The target was a DUF3108 domain-containing protein from Rhodanobacteraceae.

Target sequence: MTAPNSLRMFAAGLALALSTTAAFAATPAPTPFTATYQVSQGGQVIGEAVITLKPAGGGQWVYSNQTKGTAGIAAALGANSTETTRFRWNNDAPETISYDYNMDAGFKKKQRHTEVNWSSSQVTVNEGKGPMTYPSAPGMVDRNTTPYAIGLALRTGKQAVSLPVAVKRNVETQEFKVTGKDTVKVPAGSFPTERVVRGGDENAFSAWYAPQKYPVPVKLTQSDGGNLELQLVSFKGG

Starting minibinder: MSRSSRSARRSFFSGLSLFASIYRYAEIVKEYADTGNIDLQVEALRELDELFEDDEDNLDLSDDEAIKFIRVALAELQ

This is the structural model for those sequences.
């Protein structure tokens, strides 16, 4: 009986120890879903939002958020918007390829097209006044997929998330942290959640996640705009 | 506008951005409603556009668009 096999078994044990550290980044591939939200302002329901995630082939995905006013000023304006992100799945997280914003408030329309050329690391933004460019950053998300990227990070057990976010004219690093746990009641049910705030505006933003159940918030609040609140009504898929 | 709204100048999250834009502007219309002065109301919305010019959700209203927004917003305050 030779010693080489037993010595190689001990070396394999070291590789196993290394693999245990990597297992905590095991976010599975995205799964399609539809999340429906009601939107309130100052405690009154004034709109709805519908988020969808669908495969687009070639390891790419389309993340859409469609909103519309259902009461008050927002309904009187006929206000609606659509935000559509195409992303690739890179390092167990979304990485933006393109972002389309279309807003219609009856009397006013706005649109913005953002496209990322990852071969040249350039972001191109067009709002109808010709293109503007700026450098991309690895792992970059956009505002549409930021809540999704946070939810995915929480699924791996992270308590803090740093994201490069494509904003209007540059990439802005945004910091998010879990500050507590709450039981949250929304139309979709009652959930034990982790509360997330954004660094630098902790009083202005909060999102509550049940990350083992949903990759998007159960509830989200922003104080700007008069205490806007987004509450999960239903979630399908996932 | 307050120093805190300048320091909190970040993009709104998707799903709230449309409403944040509308209601930010509606609060200004409400604040100036008692003046009865359309020119003051338009100028106040212009100042809001300037303050938030780098926000992704800035409405960037023309004078005609501001007047239309003011009319709808005032009618909804009734």
């Amino acid at each position: 009986m030779t010693a080489p096999n037993s010595l190689r078994m001990f070396a394999a044990g070291l590789a196993l120890a290394l693999s245990t550290t990597a297992a905590f980044a095991a976010t599975p591939a995205p799964t399609p879903f539809t999340a429906t939200y009601q939107v309130s302002q100052g405690g009154q329901v004034i709109g709805e939002a519908v988020i969808t995630l669908k495969p687009a082939g070639g390891g790419q995905w389309v993340y859409s958020n469609q909103t519309k006013g259902t009461a008050g000023i927002a309904a009187a304006l006929g206000a609606n918007s659509t935000e559509t992100t195409r992303f690739r799945w890179n390092n167990d997280a979304p990485e933006t390829i393109s972002y389309d914003y279309n807003m219609d408030a009856g009397f006013k329309k706005k649109q913005r097209h953002t496209e990322v050329n990852w071969s040249s690391s350039q972001v191109t933004v067009n709002e109808g006044k010709g293109p503007m460019t700026y450098p991309s950053a690895p792992g970059m998300v956009d505002r549409n997929t930021t809540p999704y990227a946070i939810g995915l990070a929480l699924r791996t057990g992270k308590q803090a998330v740093s994201l490069p976010v494509a904003v209007k004219r540059n990439v802005e690093t945004q910091e998010f942290k879990v500050t507590g746990k709450d039981t949250v009641k929304v139309p979709a049910g009652s959930f034990p959640t982790e509360r997330v705030v954004r660094g630098g505006d902790e009083n202005a933003f909060s999102a509550w996640y049940a990350p083992q159940k949903y990759p998007v918030p159960v509830k989200l609040t922003q104080s700007d705009g008069g205490n806007l609140e987004l509450q999960l009504v239903s979630f399908k898929g996932g | 506008m307050s120093r805190s709204s300048r320091s909190a100048r970040r993009s709104f999250f998707s799903g709230l951005s449309l409403f944040a834009s509308i209601y930010r502007y509606a609060e200004i219309v409400k604040e100036y409603a008692d003046t009865g002065n359309i020119d003051l109301q338009v100028e106040a919305l212009r100042e809001l556009d300037e303050l938030f010019e780098d926000d992704e959700d800035n409405l960037d209203l023309s004078d005609d668009e501001a007047i239309k927004f003011i009319r709808v917003a005032l009618a909804e305050l009734q």

Nothing was measured: every structure and every effect on binding was predicted by a model.

The first design made the binder swaps Gly15→Leu + Glu56→Gln + Asp57→Ser. Gly15 had only grazed the target, while both acids formed salt bridges with target Arg143, and Glu56 also with Arg112. Applied to the starting binder, the swaps were predicted to disfavor binding. Leu15 reached target Ile51, Asn65 and Leu230, but losing both acids without new loop packing probably outweighed that gain.

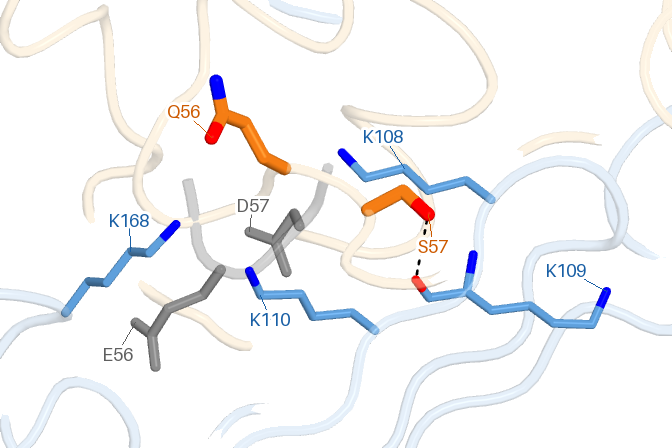
Glu56→Gln + Asp57→Ser near target Lys108, Lys110 and Lys168, with the old binder overlaid on the new pose (old side chains gray, new orange, target blue). Each close-up shows one of several predicted models, with close polar atoms joined by dashes; the text follows the consensus of the predictions, so the two can differ.

Phe69→Leu altered a third-helix residue lying against target Leu77 and Phe107. It left predicted binding about equally good. Leucine retained only Phe107, suggesting that the full ring was dispensable.

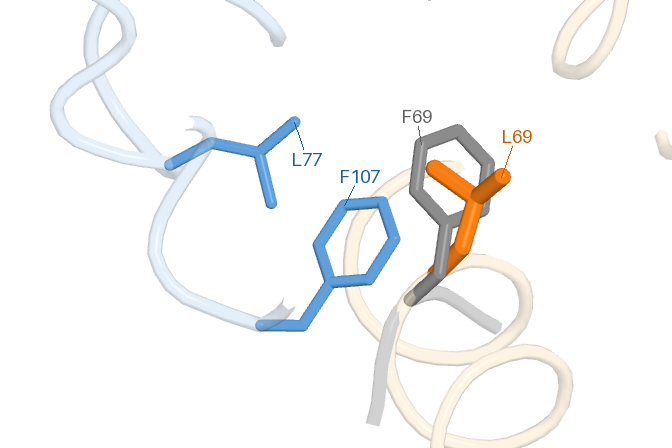
Phe69→Leu beside target Leu77 and Phe107.

Gly15→Ile changed the first-helix glycine that skimmed target Asn65, Thr67 and Glu83. Predicted affinity rose, and this design became the running best. Isoleucine nestled against target Ala49, Ile51, Asn65 and Leu230, probably filling a largely nonpolar hollow that glycine had left empty.

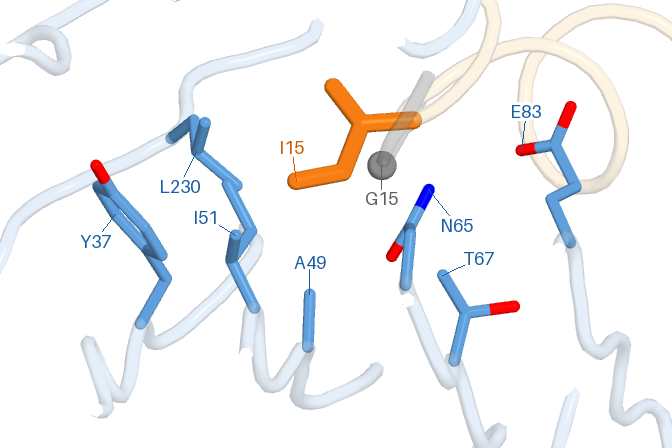
Gly15→Ile among target Ala49, Ile51, Asn65 and Leu230.

Leu18→Glu + Leu59→Gly + Val72→Leu followed. Leu18 had contacted target Ala79, Asn80 and Met103, Val72 had met Ala76 and Leu77, and Leu59 had made little contact. This variant of the running best was a much weaker binder in the model. The pose shifted, Glu18 hydrogen-bonded to target Tyr101, and the other two positions held little or nothing. Burying a charge at position 18 was a plausible cost, though not separable from the other swaps.

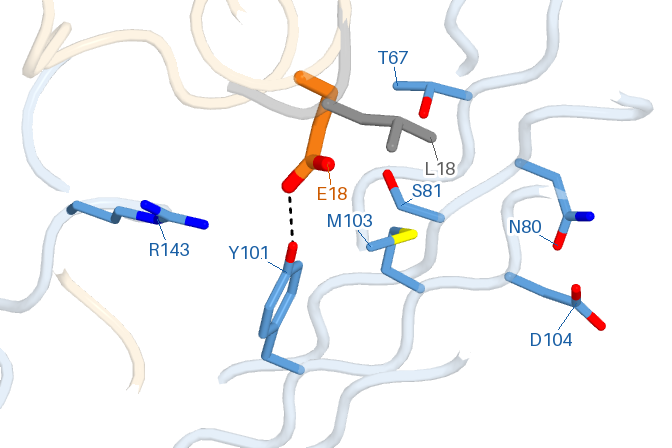
Leu18→Glu near target Asn80, Tyr101 and Met103.

In Leu18→Phe + Asn58→Ser + Glu65→Lys, the same leucine changed alongside Asn58, which hydrogen-bonded to target Lys110, and Glu65, which paired with target Lys108. Judged against the running best, the swaps conferred no clear change in computed binding. Phe18 kept the leucine's partners, Ser58 kept a backbone hydrogen bond, and Lys65 still touched target Phe107. The lost salt bridge appeared expendable.

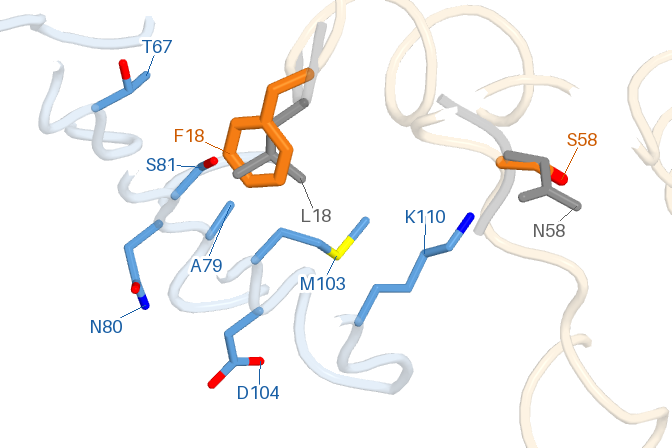
Leu18→Phe + Asn58→Ser with target Ala79, Met103 and Lys110.

Glu56→Phe removed a loop acid that bridged target Arg112 and Arg143. Modelled binding resembled that of the running best. The ring lay against both arginines and target Tyr99 and Tyr101, so packing may have compensated for the charge pairs.

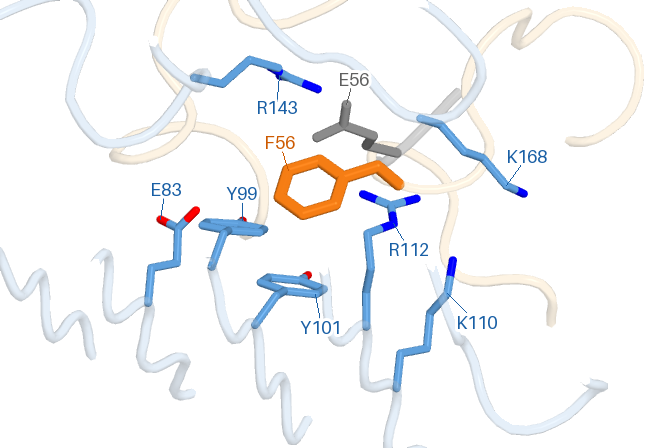
Glu56→Phe among target Tyr99, Tyr101, Arg112 and Arg143.

Next came Ala26→Phe + Phe52→Tyr + Glu65→Val. Ala26 had scarcely reached target Ile73, Phe52 had no lasting contact, and Glu65 engaged target Phe107 and Lys108. Applied to the running best, the swaps favored predicted binding, and all three were carried forward. Phe26 settled on Ile73, Tyr52 brushed target Asp224, and Val65 retained Phe107 without the salt bridge. Added nonpolar contact was a likely reason, although this design could not apportion the credit.

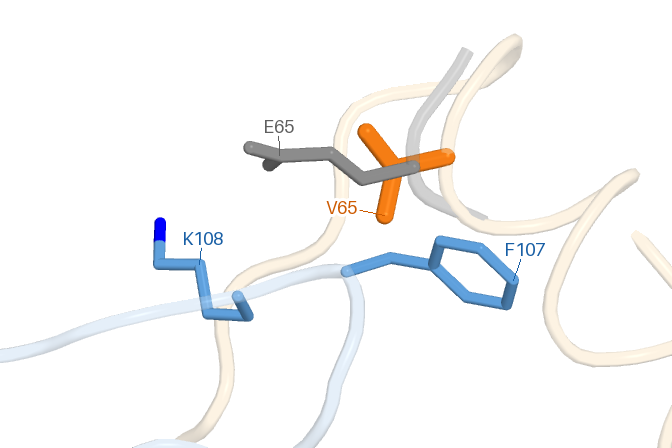
Glu65→Val beside target Phe107 and Lys108.

Arg24→His + Phe26→Leu + Lys68→Arg changed residues that respectively formed a salt bridge with target Asp224, covered Ile73 and leaned on Phe107. The swaps left a far weaker predicted binder. His24 offered Asp224 a hydrogen bond, Leu26 still met Ile73, and Arg68 disengaged. Binder Arg10 and Ser11 also lost their links to target Glu172 and Asp224, suggesting wider damage to the polar contacts.

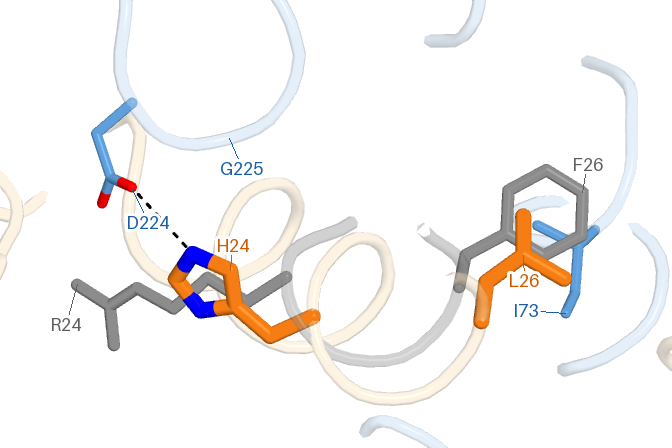
Arg24→His + Phe26→Leu near target Ile73, Asp224 and Gly225.

In Ser7→Arg + Asp57→Phe + Lys68→Glu, the serine had no steady partner, the aspartate paired with target Arg143, and the lysine touched target Phe107. Computed affinity stayed about level with the running best. Arg7 remained free, Phe57 met target Tyr99, Tyr101 and Arg143, and Glu68 kept Phe107. Aromatic packing again seemed able to replace a loop salt bridge.

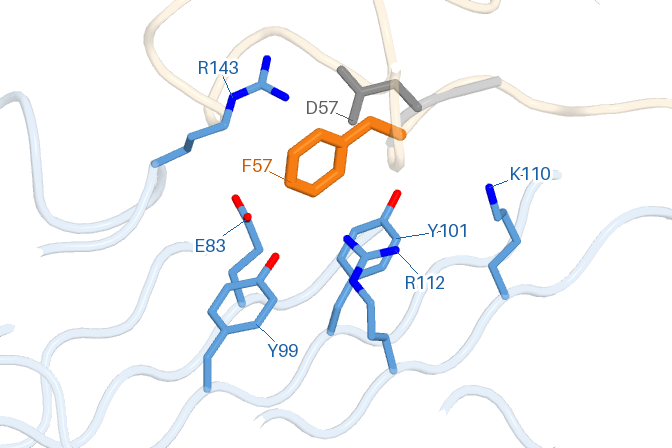
Asp57→Phe among target Tyr99, Tyr101 and Arg143.

Ile15→Gly + Tyr52→Phe + Val72→Ile combined two reversions with a new swap. Ile15 had filled the hollow by target Ile51, Tyr52 had brushed Asp224, and Val72 had touched Leu77 and Phe107. This variant was predicted to be a weaker binder than the running best. Gly15 made only glancing contacts, Phe52 no steady ones, and Ile72 met target Ala76 and Leu77. Emptying the hollow was the likeliest cause, given the earlier gain from Ile15 alone.

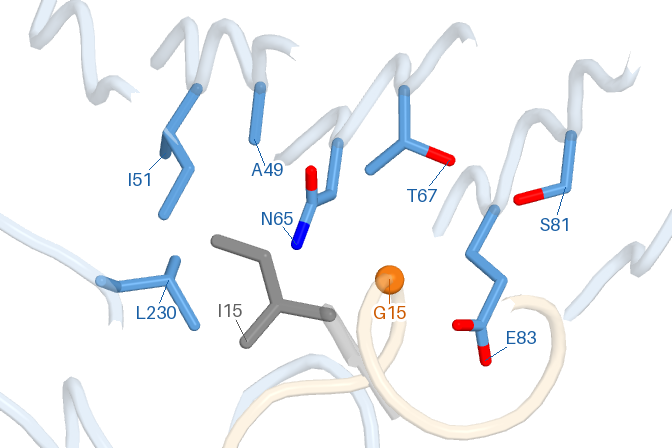
Ile15→Gly among target Ala49, Ile51, Asn65 and Leu230.

Arg24→Tyr + Asp54→Gln + Lys68→Ser replaced partners of target Asp224 and Phe107, along with a loop acid at the fringe of target Lys168 and Arg169. Judged against the running best, it conferred greatly diminished binding in the model. Tyr24 hydrogen-bonded to Asp224, while Gln54 and Ser68 had no stable partners. As with His24 and Arg68, the salt bridge and the Phe107 contact vanished together, so either loss could have mattered.

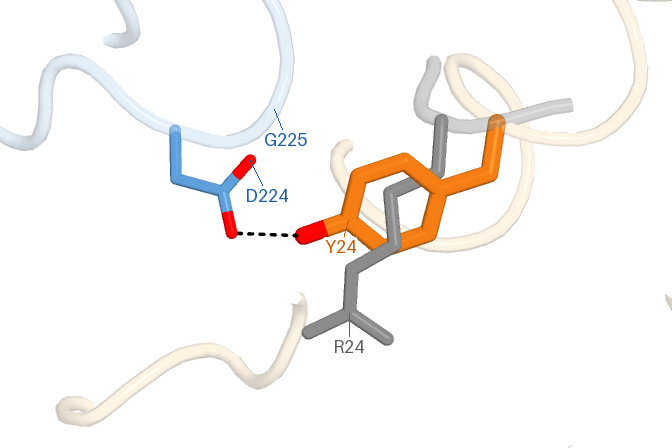
Arg24→Tyr beside target Asp224 and Gly225.

Phe26→Ala removed the ring resting on target Ile73. Predicted binding trailed that of the running best. Alanine hardly reached Ile73, and this isolated reversal suggested that the ring's packing had contributed to the earlier three-swap gain.

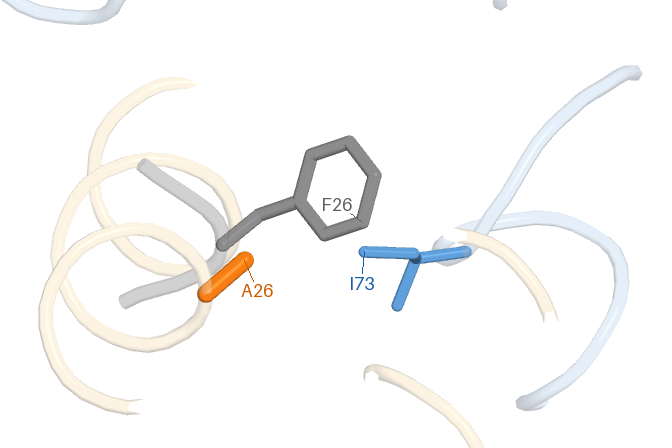
Phe26→Ala beside target Ile73.

In Phe12→Lys + Phe26→Trp + Asn58→Ile, Phe12 had lain against target Arg198 and Phe205, Phe26 had covered Ile73, and the Asn58 backbone had bonded to Lys110. Applied to the running best, the swaps strongly disfavored modelled binding. Trp26 and Ile58 preserved their contacts, but Lys12 turned to target Asp224, and binder Arg10 and Ser11 lost polar links. Rearrangement of this loop may have cost more than the new salt bridge returned.

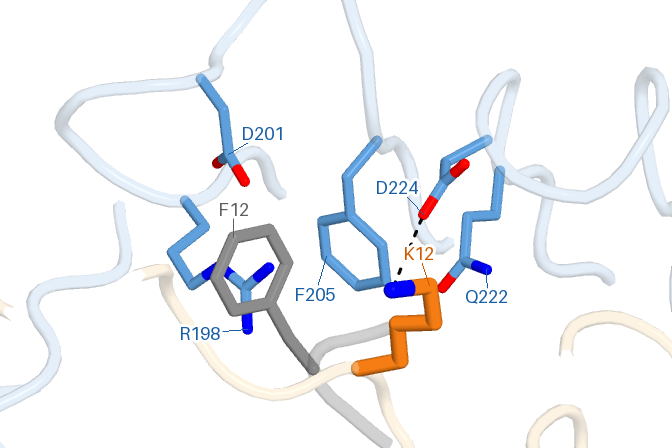
Phe12→Lys with target Arg198, Phe205, Gln222 and Asp224.

Ile15→Ala + Ala20→Ser + Glu56→Phe changed the hollow's occupant, an alanine against target Asp224, and the acid bridging target Arg112 and Arg143. It left the binder much weaker by prediction. Ala15 made little contact, Ser20 hydrogen-bonded to target Gln222, and Phe56 now lay on target Met103 and Lys108. Since Glu56→Phe alone had been neutral, the underfilled hollow was a likelier cause, though Ser20 or the relocated ring could have contributed.

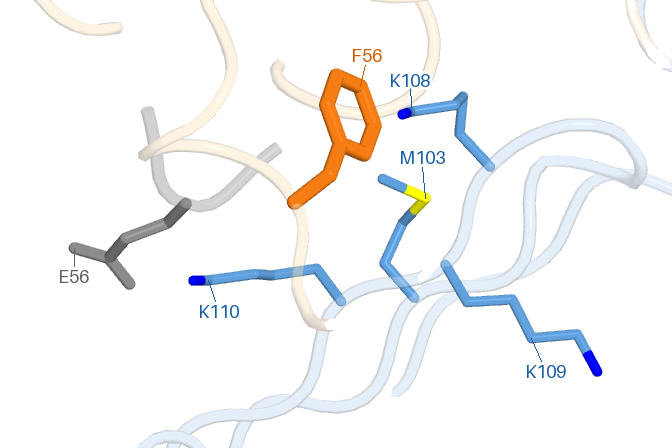
Glu56→Phe near target Met103 and Lys108, with the old binder overlaid on the new pose.

Val72→Ile enlarged a side chain touching target Leu77 and Phe107. Expected affinity stayed about level with the running best. Isoleucine kept both partners and added target Ile73, apparently finding room but little benefit.

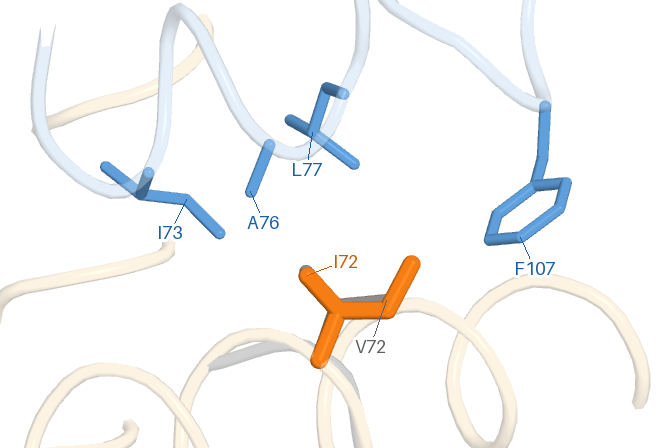
Val72→Ile among target Ile73, Leu77 and Phe107.

Phe12→Tyr + Ser14→Lys + Lys68→Tyr altered the ring on target Arg198 and Phe205, a serine hydrogen-bonded to target Glu83, Arg143 and Asn144, and the lysine on target Phe107. Computed binding fell short of the running best. Tyr68 retained Phe107, but Tyr12 left the ring's former site, and Lys14 brought its positive charge near target Arg112. Lost packing, lost hydrogen bonds and repulsion were all plausible causes.

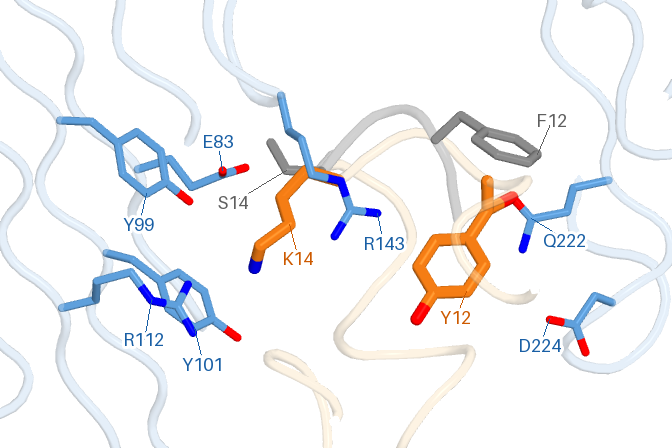
Phe12→Tyr + Ser14→Lys near target Glu83, Arg112, Arg143 and Gln222.

The best design overall carried Gly15→Ile + Ala26→Phe + Phe52→Tyr + Glu65→Val. Its interface was modelled with confidence, and it was predicted to bind better than the starting binder.

Final sequence: MSRSSRSARRSFFSILSLFASIYRYFEIVKEYADTGNIDLQVEALRELDELYEDDEDNLDLSDDVAIKFIRVALAELQ

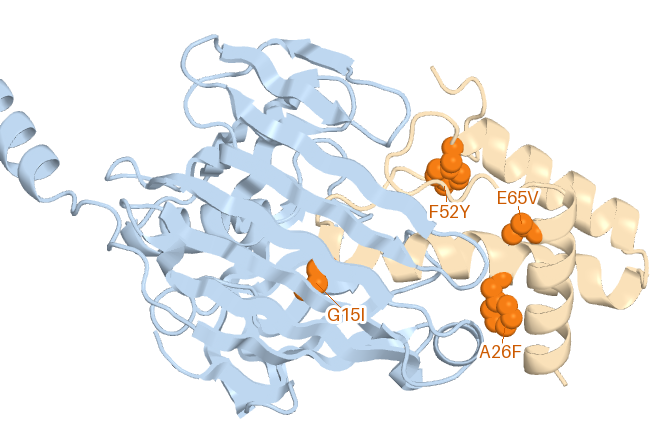
The final complex, with the target pale blue, the binder pale orange and side chains changed from the start as orange spheres.

The predictions favored a binder whose first helix carried the interface with nonpolar side chains. The clearest gains came from Ile15, in the hollow lined by target Tyr37, Ala49, Ile51, Asn65 and Leu230, and from Phe26 on target Ile73. Binder Phe13, Leu16, Phe19, Ile22 and Tyr23 added packing but were never varied, and position 18 accepted leucine or phenylalanine.

Combined swaps gave less certain support for keeping binder Phe12 against target Arg198 and Phe205, a small hydrogen-bonding Ser14, Arg24 paired with target Asp224, and a residue at 68 that reached target Phe107. Binder positions 56 and 57 each accepted an acid or phenylalanine, and 69 and 72 tolerated modest nonpolar changes. The predictions argued against small residues at 15 or 26 and, more tentatively, against lysine at 12 or 14, glutamate at 18, or replacing both acids at 56 and 57 with neutral polar residues.